An antibody against a PrtN family protein, mutation by mutation

An arginine sits at the center of this site, a long, positively charged side chain on a helix, with a second arginine and a lysine close by. The target is a pyocin activator PrtN family protein from Rhodoferax, and the binder is an antibody Fv. All binding labels here were inferred from predicted structures, and none came from a measurement; whether any of these designs really binds is unknown.

Target sequence: MTEEKRLLLSEVCQEYFGITDRIAQRKASMGLLPVPAFRLSGTRKGPLYVLQSDLDAHVKRQYEEAQKLNSQMRRAGLV
Starting binder, heavy then light chain: VH: QVQLQQSGPELEKPGASVKISCKASGYTFTDYVMNWVKQSHGKSLEWIGLIYPGNGFISYNQKFRGKATLTVDKSSSTAYMDLLSLTSEDSAVYFCARFNIDQDGFQYWGSGTPVTVSS VL: DIELTQSPAIMSASPGEKVTMTCSASSSVYLLHWYQQKSGTSPKRWIYDASNLDSGVPGRFSGSGSGNSYSLTISSVEAEDDATYYCQQEGNVSSTFGSGTKVEIK

Numbering is sequential along each chain. The central arginine is target Arg26; its basic neighbors are Arg22 and Lys27. Beyond them lie Met30 and Leu32, a greasier patch. In the starting model, heavy-chain Asp102 and Asp104 and light-chain Asp49 formed salt bridges with the basic residues, while heavy-chain Tyr52 and Phe57 covered Met30. Each round below was compared with the best design so far.

Round 1. What heavy-chain Gln103→Gly was predicted to do to binding was strengthen it, and the mutation was kept. Gln103, in the third heavy-chain loop (CDR-H3), had made a backbone hydrogen bond to target Arg26; Gly103 hardly met that residue. Light-chain Gly91 and Asn92 gained backbone hydrogen bonds to Arg26, while light-chain Asp49 lost its salt bridge with Arg22. Perhaps the smaller residue let the light chain contact Arg26 more fully.

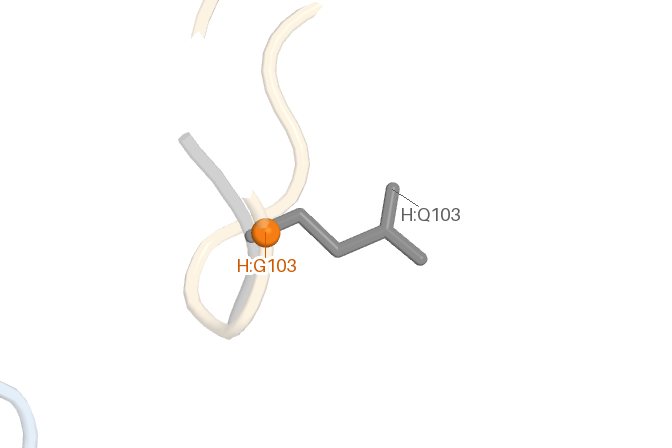
Close-up of heavy-chain Gln103→Gly, with the old side chain in gray and the new residue in orange; no target residue, which would be blue, is close enough to be drawn. These views use one predicted model apiece and draw its polar contacts as dashes; some don't hold up in repeat predictions, and the text doesn't count them.

Round 2. Entry heavy-chain Phe99→Ser with light-chain Val93→Leu — predicted effect: unfavorable for binding. Neither mutation was kept. Phe99, in CDR-H3, had lain against target Arg26, and Val93, in CDR-L3, against Met30. The changed binder could not be placed reliably on the target, so its new contacts are unknown. Serine offers far less surface than phenylalanine, which may have contributed, but the pair was not separated.

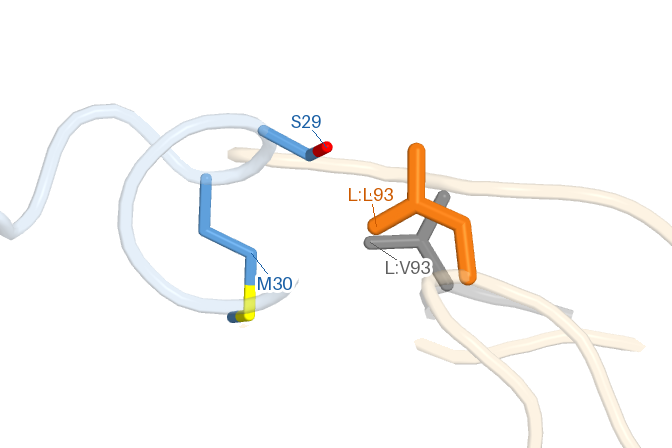
Close-up of light-chain Val93→Leu near target Ser29 and Met30.

Round 3. The binder carrying heavy-chain Phe57→Tyr was predicted to fall far short of the best design so far, so Phe57 stayed. This CDR-H2 residue had rested on target Ser29 and Met30. With tyrosine, no dependable placement emerged. Tyrosine keeps the aromatic ring and adds a polar hydroxyl, a modest change, and the contacts do not explain so large a drop.

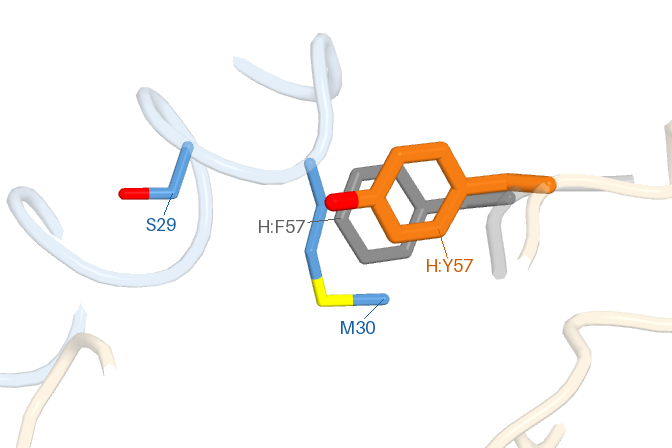
Close-up of heavy-chain Phe57→Tyr, laid onto the earlier design's pose, with target Ser29 and Met30.

Round 4. Edited by heavy-chain Phe99→Met and light-chain Gly91→Asp, the binder was expected to bind the target more strongly, and both mutations were carried forward. Met99 still covered target Arg26. Asp91, in CDR-L3, lost the backbone hydrogen bond that Gly91 had made to Arg26 and held no lasting contact. Elsewhere, heavy-chain Asn100 and Gly103 gained backbone hydrogen bonds to Arg26 and Arg22, and light-chain Val93 met Ser29. Those gains may account for the result, though neither mutation can be credited alone.

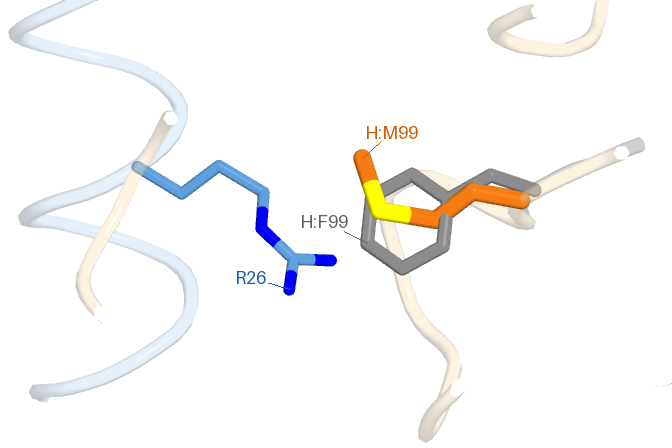
Close-up of heavy-chain Phe99→Met beside target Arg26.

Round 5. What heavy-chain Asp104→Gln and light-chain Glu90→Trp were predicted to do to binding was weaken it severely; neither was kept. Asp104, in CDR-H3, had formed a salt bridge with target Arg22, and Glu90, in CDR-L3, one with Arg26. The new binder had no trustworthy position on the target. Both replacements are uncharged, so the likely cause is the loss of negative charge facing two arginines, though the shares of the two mutations are unknown.

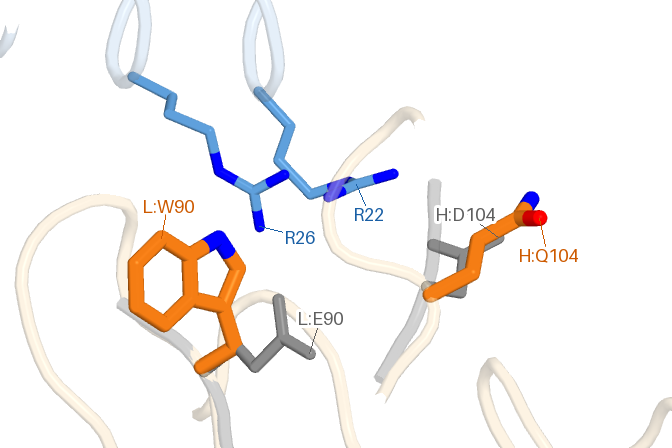
Close-up of light-chain Glu90→Trp and heavy-chain Asp104→Gln, laid onto the earlier design's pose, with target Arg22 and Arg26.

Round 6. Entry light-chain Leu31→Thr — predicted effect: favorable for binding. The mutation was kept. Position 31, in CDR-L1, touched target Arg22 before and after. Around it, light-chain Glu90 gained a salt bridge with Arg22, light-chain Tyr30 a hydrogen bond to Asp21, and heavy-chain Ile101 a contact with Leu32; light-chain Asn92 lost its contacts with Gln25 and Arg26. A smaller, more polar side chain plausibly suits the surroundings of a charged arginine better than leucine.

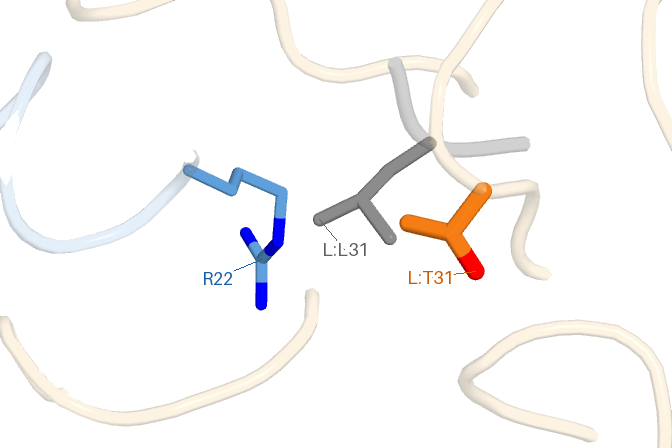
Close-up of light-chain Leu31→Thr beside target Arg22.

Round 7. The binder carrying heavy-chain Gly103→Tyr was predicted to underperform the best design so far, and glycine stayed. Gly103 had made backbone hydrogen bonds to target Arg22 and Arg26. Tyr103 instead used its side chain to hydrogen-bond the backbone of Arg22, and it also lay against Arg22, Ile23 and Arg26. Yet heavy-chain Asp102 lost its salt bridge with Lys27, and heavy-chain Asp104 its salt bridge with Arg22. The bulky ring's new contacts probably did not repay those lost charge pairs.

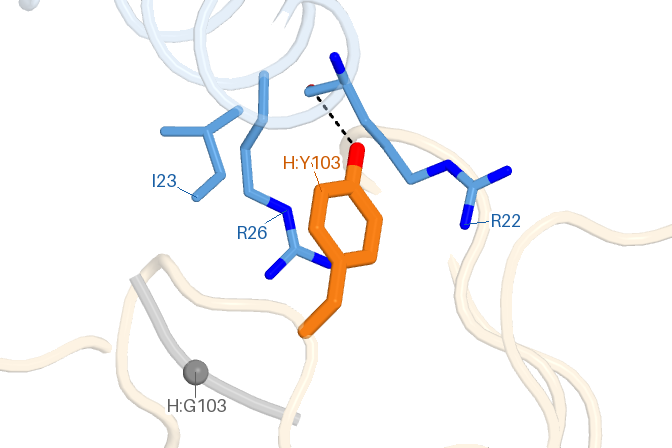
Close-up of heavy-chain Gly103→Tyr, with the old binder laid onto the new pose, near target Arg22, Ile23 and Arg26.

Round 8. Edited by heavy-chain Val33→Arg and light-chain Asn92→Thr, the binder was expected to bind the target much less strongly, and neither mutation was kept. Val33, in CDR-H1, had only grazed target Met30, while Asn92 had hydrogen-bonded to Ser29. The model settled on no reliable arrangement for the pair. Arg33 brings positive charge toward an already basic site, a plausible source of repulsion, but Thr92 may also have contributed.

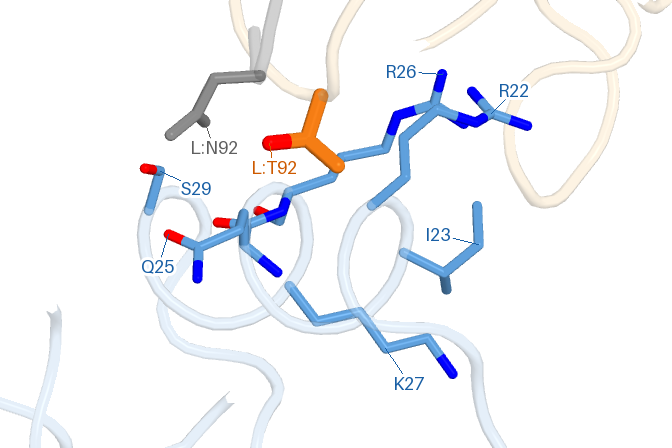
Close-up of light-chain Asn92→Thr, laid onto the earlier design's pose, with nearby target residues including Arg26 and Ser29.

Round 9. What heavy-chain Phe57→Ile, Asn100→Val and Gly103→Asp, together with light-chain Asn92→Glu, were predicted to do to binding was weaken it severely. None was kept. Phe57 had covered target Ser29 and Met30; Asn100 and Gly103 had made backbone hydrogen bonds to the arginines; Asn92 had hydrogen-bonded to Ser29. The four-fold variant gave no credible complex. Isoleucine lacks phenylalanine's aromatic ring, which may have mattered, but the blame cannot be divided.

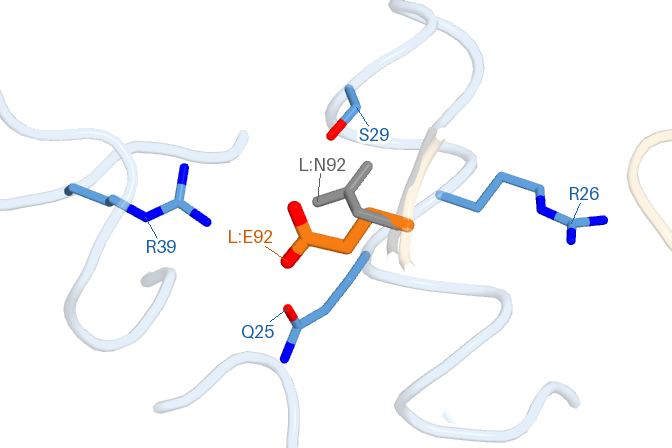
Close-up of light-chain Asn92→Glu near target Gln25, Arg26, Ser29 and Arg39.

Round 10. Entry heavy-chain Ile101→Gly — predicted effect: strongly unfavorable for binding. Isoleucine stayed. From CDR-H3, Ile101 had made a backbone hydrogen bond to target Arg26 while its side chain covered Lys27, Met30 and Leu32. With glycine, the complex could not be modelled with any assurance. Glycine has no side chain to fill that greasy patch, the likeliest reason for the loss.

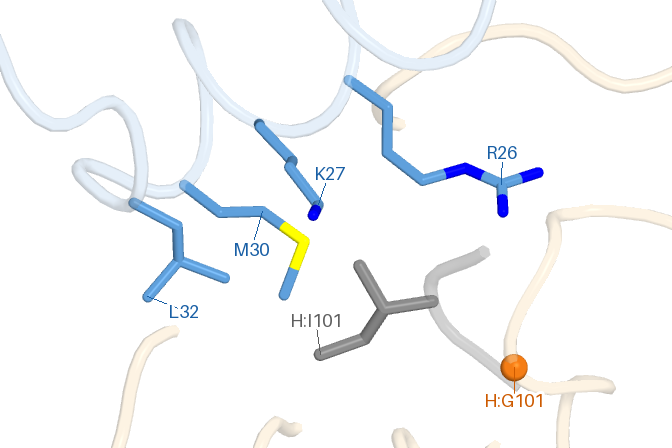
Close-up of heavy-chain Ile101→Gly, laid onto the earlier design's pose, with target Arg26, Lys27, Met30 and Leu32.

Round 11. The binder carrying heavy-chain Asn100→Glu with light-chain Ala50→Val, Asp91→Gly and Asn92→Pro was predicted to outperform the best design so far, and all four mutations were kept. Glu100 retained the backbone hydrogen bond to target Arg26. Val50, in CDR-L2, made no lasting contact, like Ala50 before it, and Gly91 only skirted the arginines. Pro92 gave up the hydrogen bond to Ser29 but lay against Gln25 and Arg26 and made a backbone hydrogen bond to Arg26. Light-chain Tyr30 lost its hydrogen bond to Asp21, and light-chain Val93 its contacts with Ser29 and Met30. Pro92's new contacts may have helped, but the four were never tested apart.

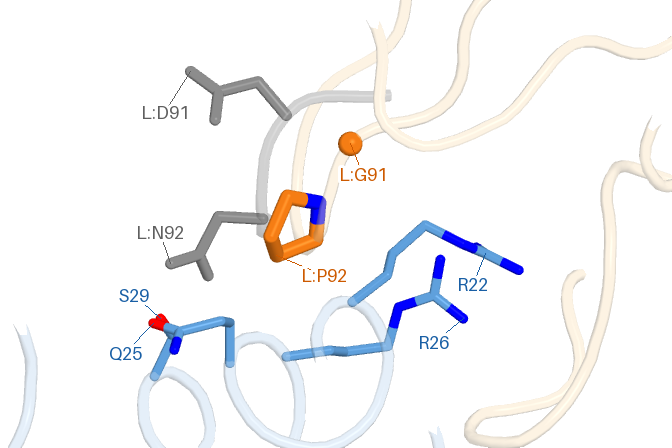
Close-up of light-chain Asn92→Pro and Asp91→Gly near target Arg22, Gln25, Arg26 and Ser29.

Round 12. Edited by heavy-chain Phe57→Leu and Ile101→Val, plus light-chain Thr31→Ser and Val93→Ile, the binder was expected to bind the target much less strongly; none was kept. Leu57 still met target Met30 but no longer Ser29. Val101 kept the contacts of Ile101 and added Met30. Ser31 scarcely reached Arg22, Ile93 moved from Arg26 to Ser29, and light-chain Pro92 lost its contacts with Arg26. The weakened light-chain hold on the arginines may explain the drop, but no single mutation can be blamed.

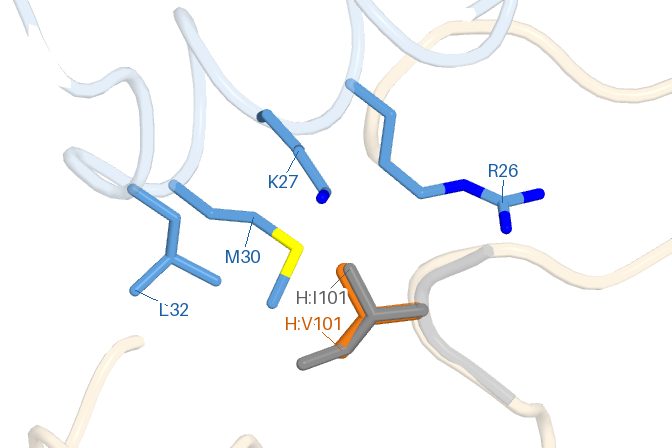
Close-up of heavy-chain Ile101→Val near target Arg26, Lys27, Met30 and Leu32.

Round 13. What heavy-chain Asp104→Ser was predicted to do to binding was weaken it severely, and aspartate stayed. Asp104 had held target Arg22 through a salt bridge. The serine variant yielded no dependable complex. Serine is smaller and uncharged, so it cannot replace that charge pair, which probably explains the loss.

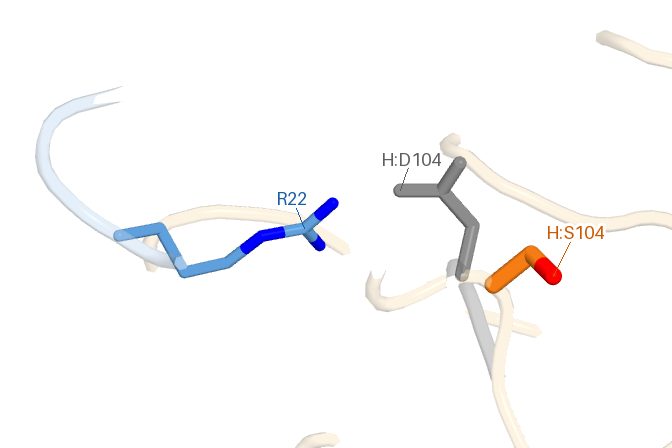
Close-up of heavy-chain Asp104→Ser beside target Arg22.

Round 14. Entry heavy-chain Phe57→Tyr — predicted effect: about neutral for binding. The best design so far was left unchanged, with Phe57. Here Tyr57 lay against target Ser29 and Met30 just as phenylalanine had. The shared aromatic ring likely explains the tie. The same mutation had fared far worse in round 3, on an earlier version of the binder, so its effect seems to depend on the rest of the interface.

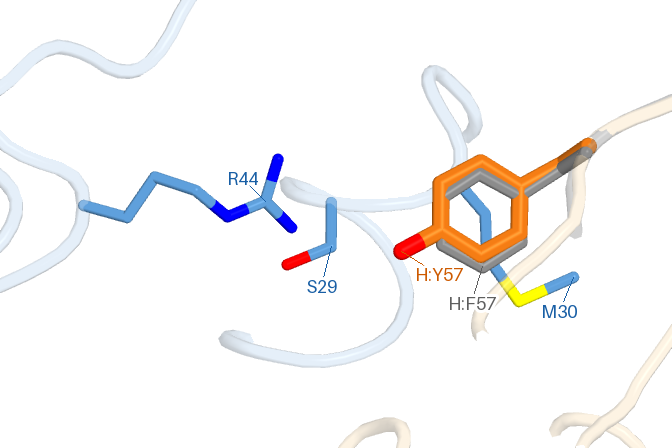
Close-up of heavy-chain Phe57→Tyr near target Ser29, Met30 and Arg44.

Round 15. The binder carrying heavy-chain Asp104→Gln was predicted to fall far short of the best design so far, so Asp104 remained. Its salt bridge with target Arg22 was again at stake, and again no firm placement was found. Glutamine is polar and no smaller than aspartate, which suggests that negative charge, rather than bulk or polarity alone, is what counts.

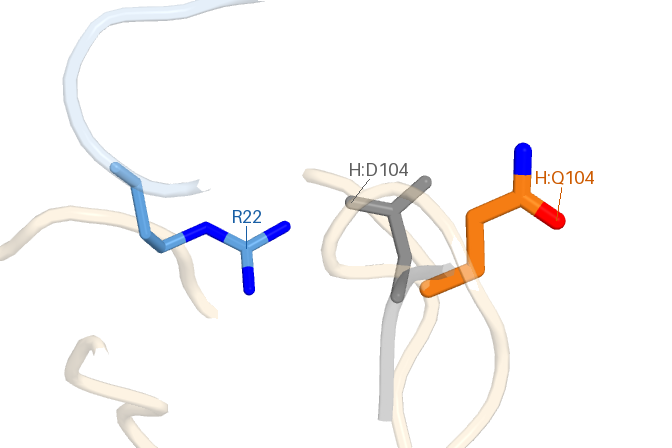
Close-up of heavy-chain Asp104→Gln, laid onto the earlier design's pose, with target Arg22.

Round 16. Edited by heavy-chain Gly103→Met and light-chain Tyr30→Asp, the binder was expected to bind the target much less strongly, and neither mutation was kept. Met103 preserved the backbone hydrogen bond to target Arg22 and added contacts with Arg22 and Arg26. Asp30 lost the contacts Tyr30 had made with Asp21 and Arg22. Light-chain Asp49 gained a salt bridge with Arg22, but heavy-chain Asp102 lost its salt bridge with Lys27, light-chain Glu90 its own with Arg22, and heavy-chain Ile101 its backbone hydrogen bond to Arg26. The lost charge pairs probably outweighed the gains; the two mutations were not separated.

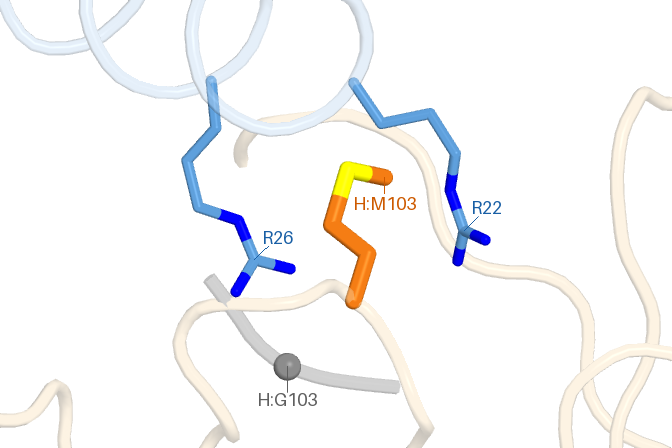
Close-up of heavy-chain Gly103→Met, with the old binder laid onto the new pose, near target Arg22 and Arg26.

The overall best was the design from round 11, predicted to bind far better than the start. It differs by heavy-chain Phe99→Met, Asn100→Glu and Gln103→Gly, and light-chain Leu31→Thr, Ala50→Val and Asn92→Pro.

Final binder, heavy then light chain: VH: QVQLQQSGPELEKPGASVKISCKASGYTFTDYVMNWVKQSHGKSLEWIGLIYPGNGFISYNQKFRGKATLTVDKSSSTAYMDLLSLTSEDSAVYFCARMEIDGDGFQYWGSGTPVTVSS VL: DIELTQSPAIMSASPGEKVTMTCSASSSVYTLHWYQQKSGTSPKRWIYDVSNLDSGVPGRFSGSGSGNSYSLTISSVEAEDDATYYCQQEGPVSSTFGSGTKVEIK

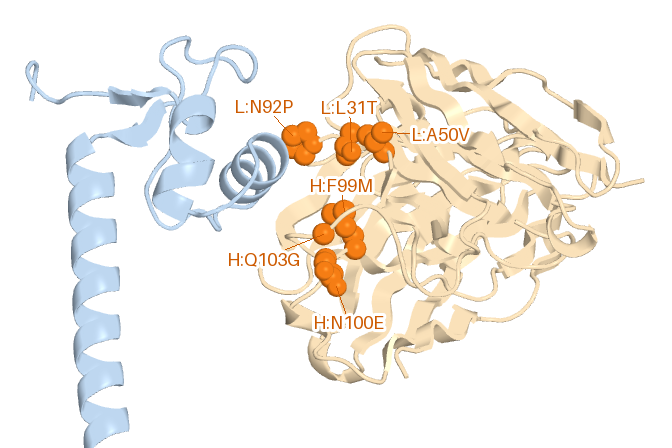
The whole final complex, with the target in pale blue, the binder in pale orange, and the side chains that differ from the start as orange spheres.

What does this target want from a binder? Above all, the predictions favor negative charge facing its basic residues. Heavy-chain Asp104, paired with target Arg22, is the clearest case: serine and glutamine each failed there alone. Heavy-chain Asp102, facing Lys27, and light-chain Glu90, facing the arginines, fit the same picture, though Asp102 was never mutated and Glu90 only alongside another change.

Next comes the greasy patch at Met30 and Leu32. The predictions favor a sizeable apolar side chain at heavy-chain 101, where glycine failed alone, and an aromatic one at 57, where tyrosine's result varied with the background. Heavy-chain Tyr52 and Asn55 also serve Met30, but were never tested.

At heavy-chain 103 the predictions favor glycine: tyrosine was worse alone, and aspartate and methionine lost in company. At light-chain 31, threonine beat leucine. Methionine at heavy-chain 99 and proline at light-chain 92 look promising, but arrived with other mutations. The things to avoid are neutralizing the acids, adding bulk at heavy-chain 103 and, more tentatively, bringing positive charge toward this basic surface.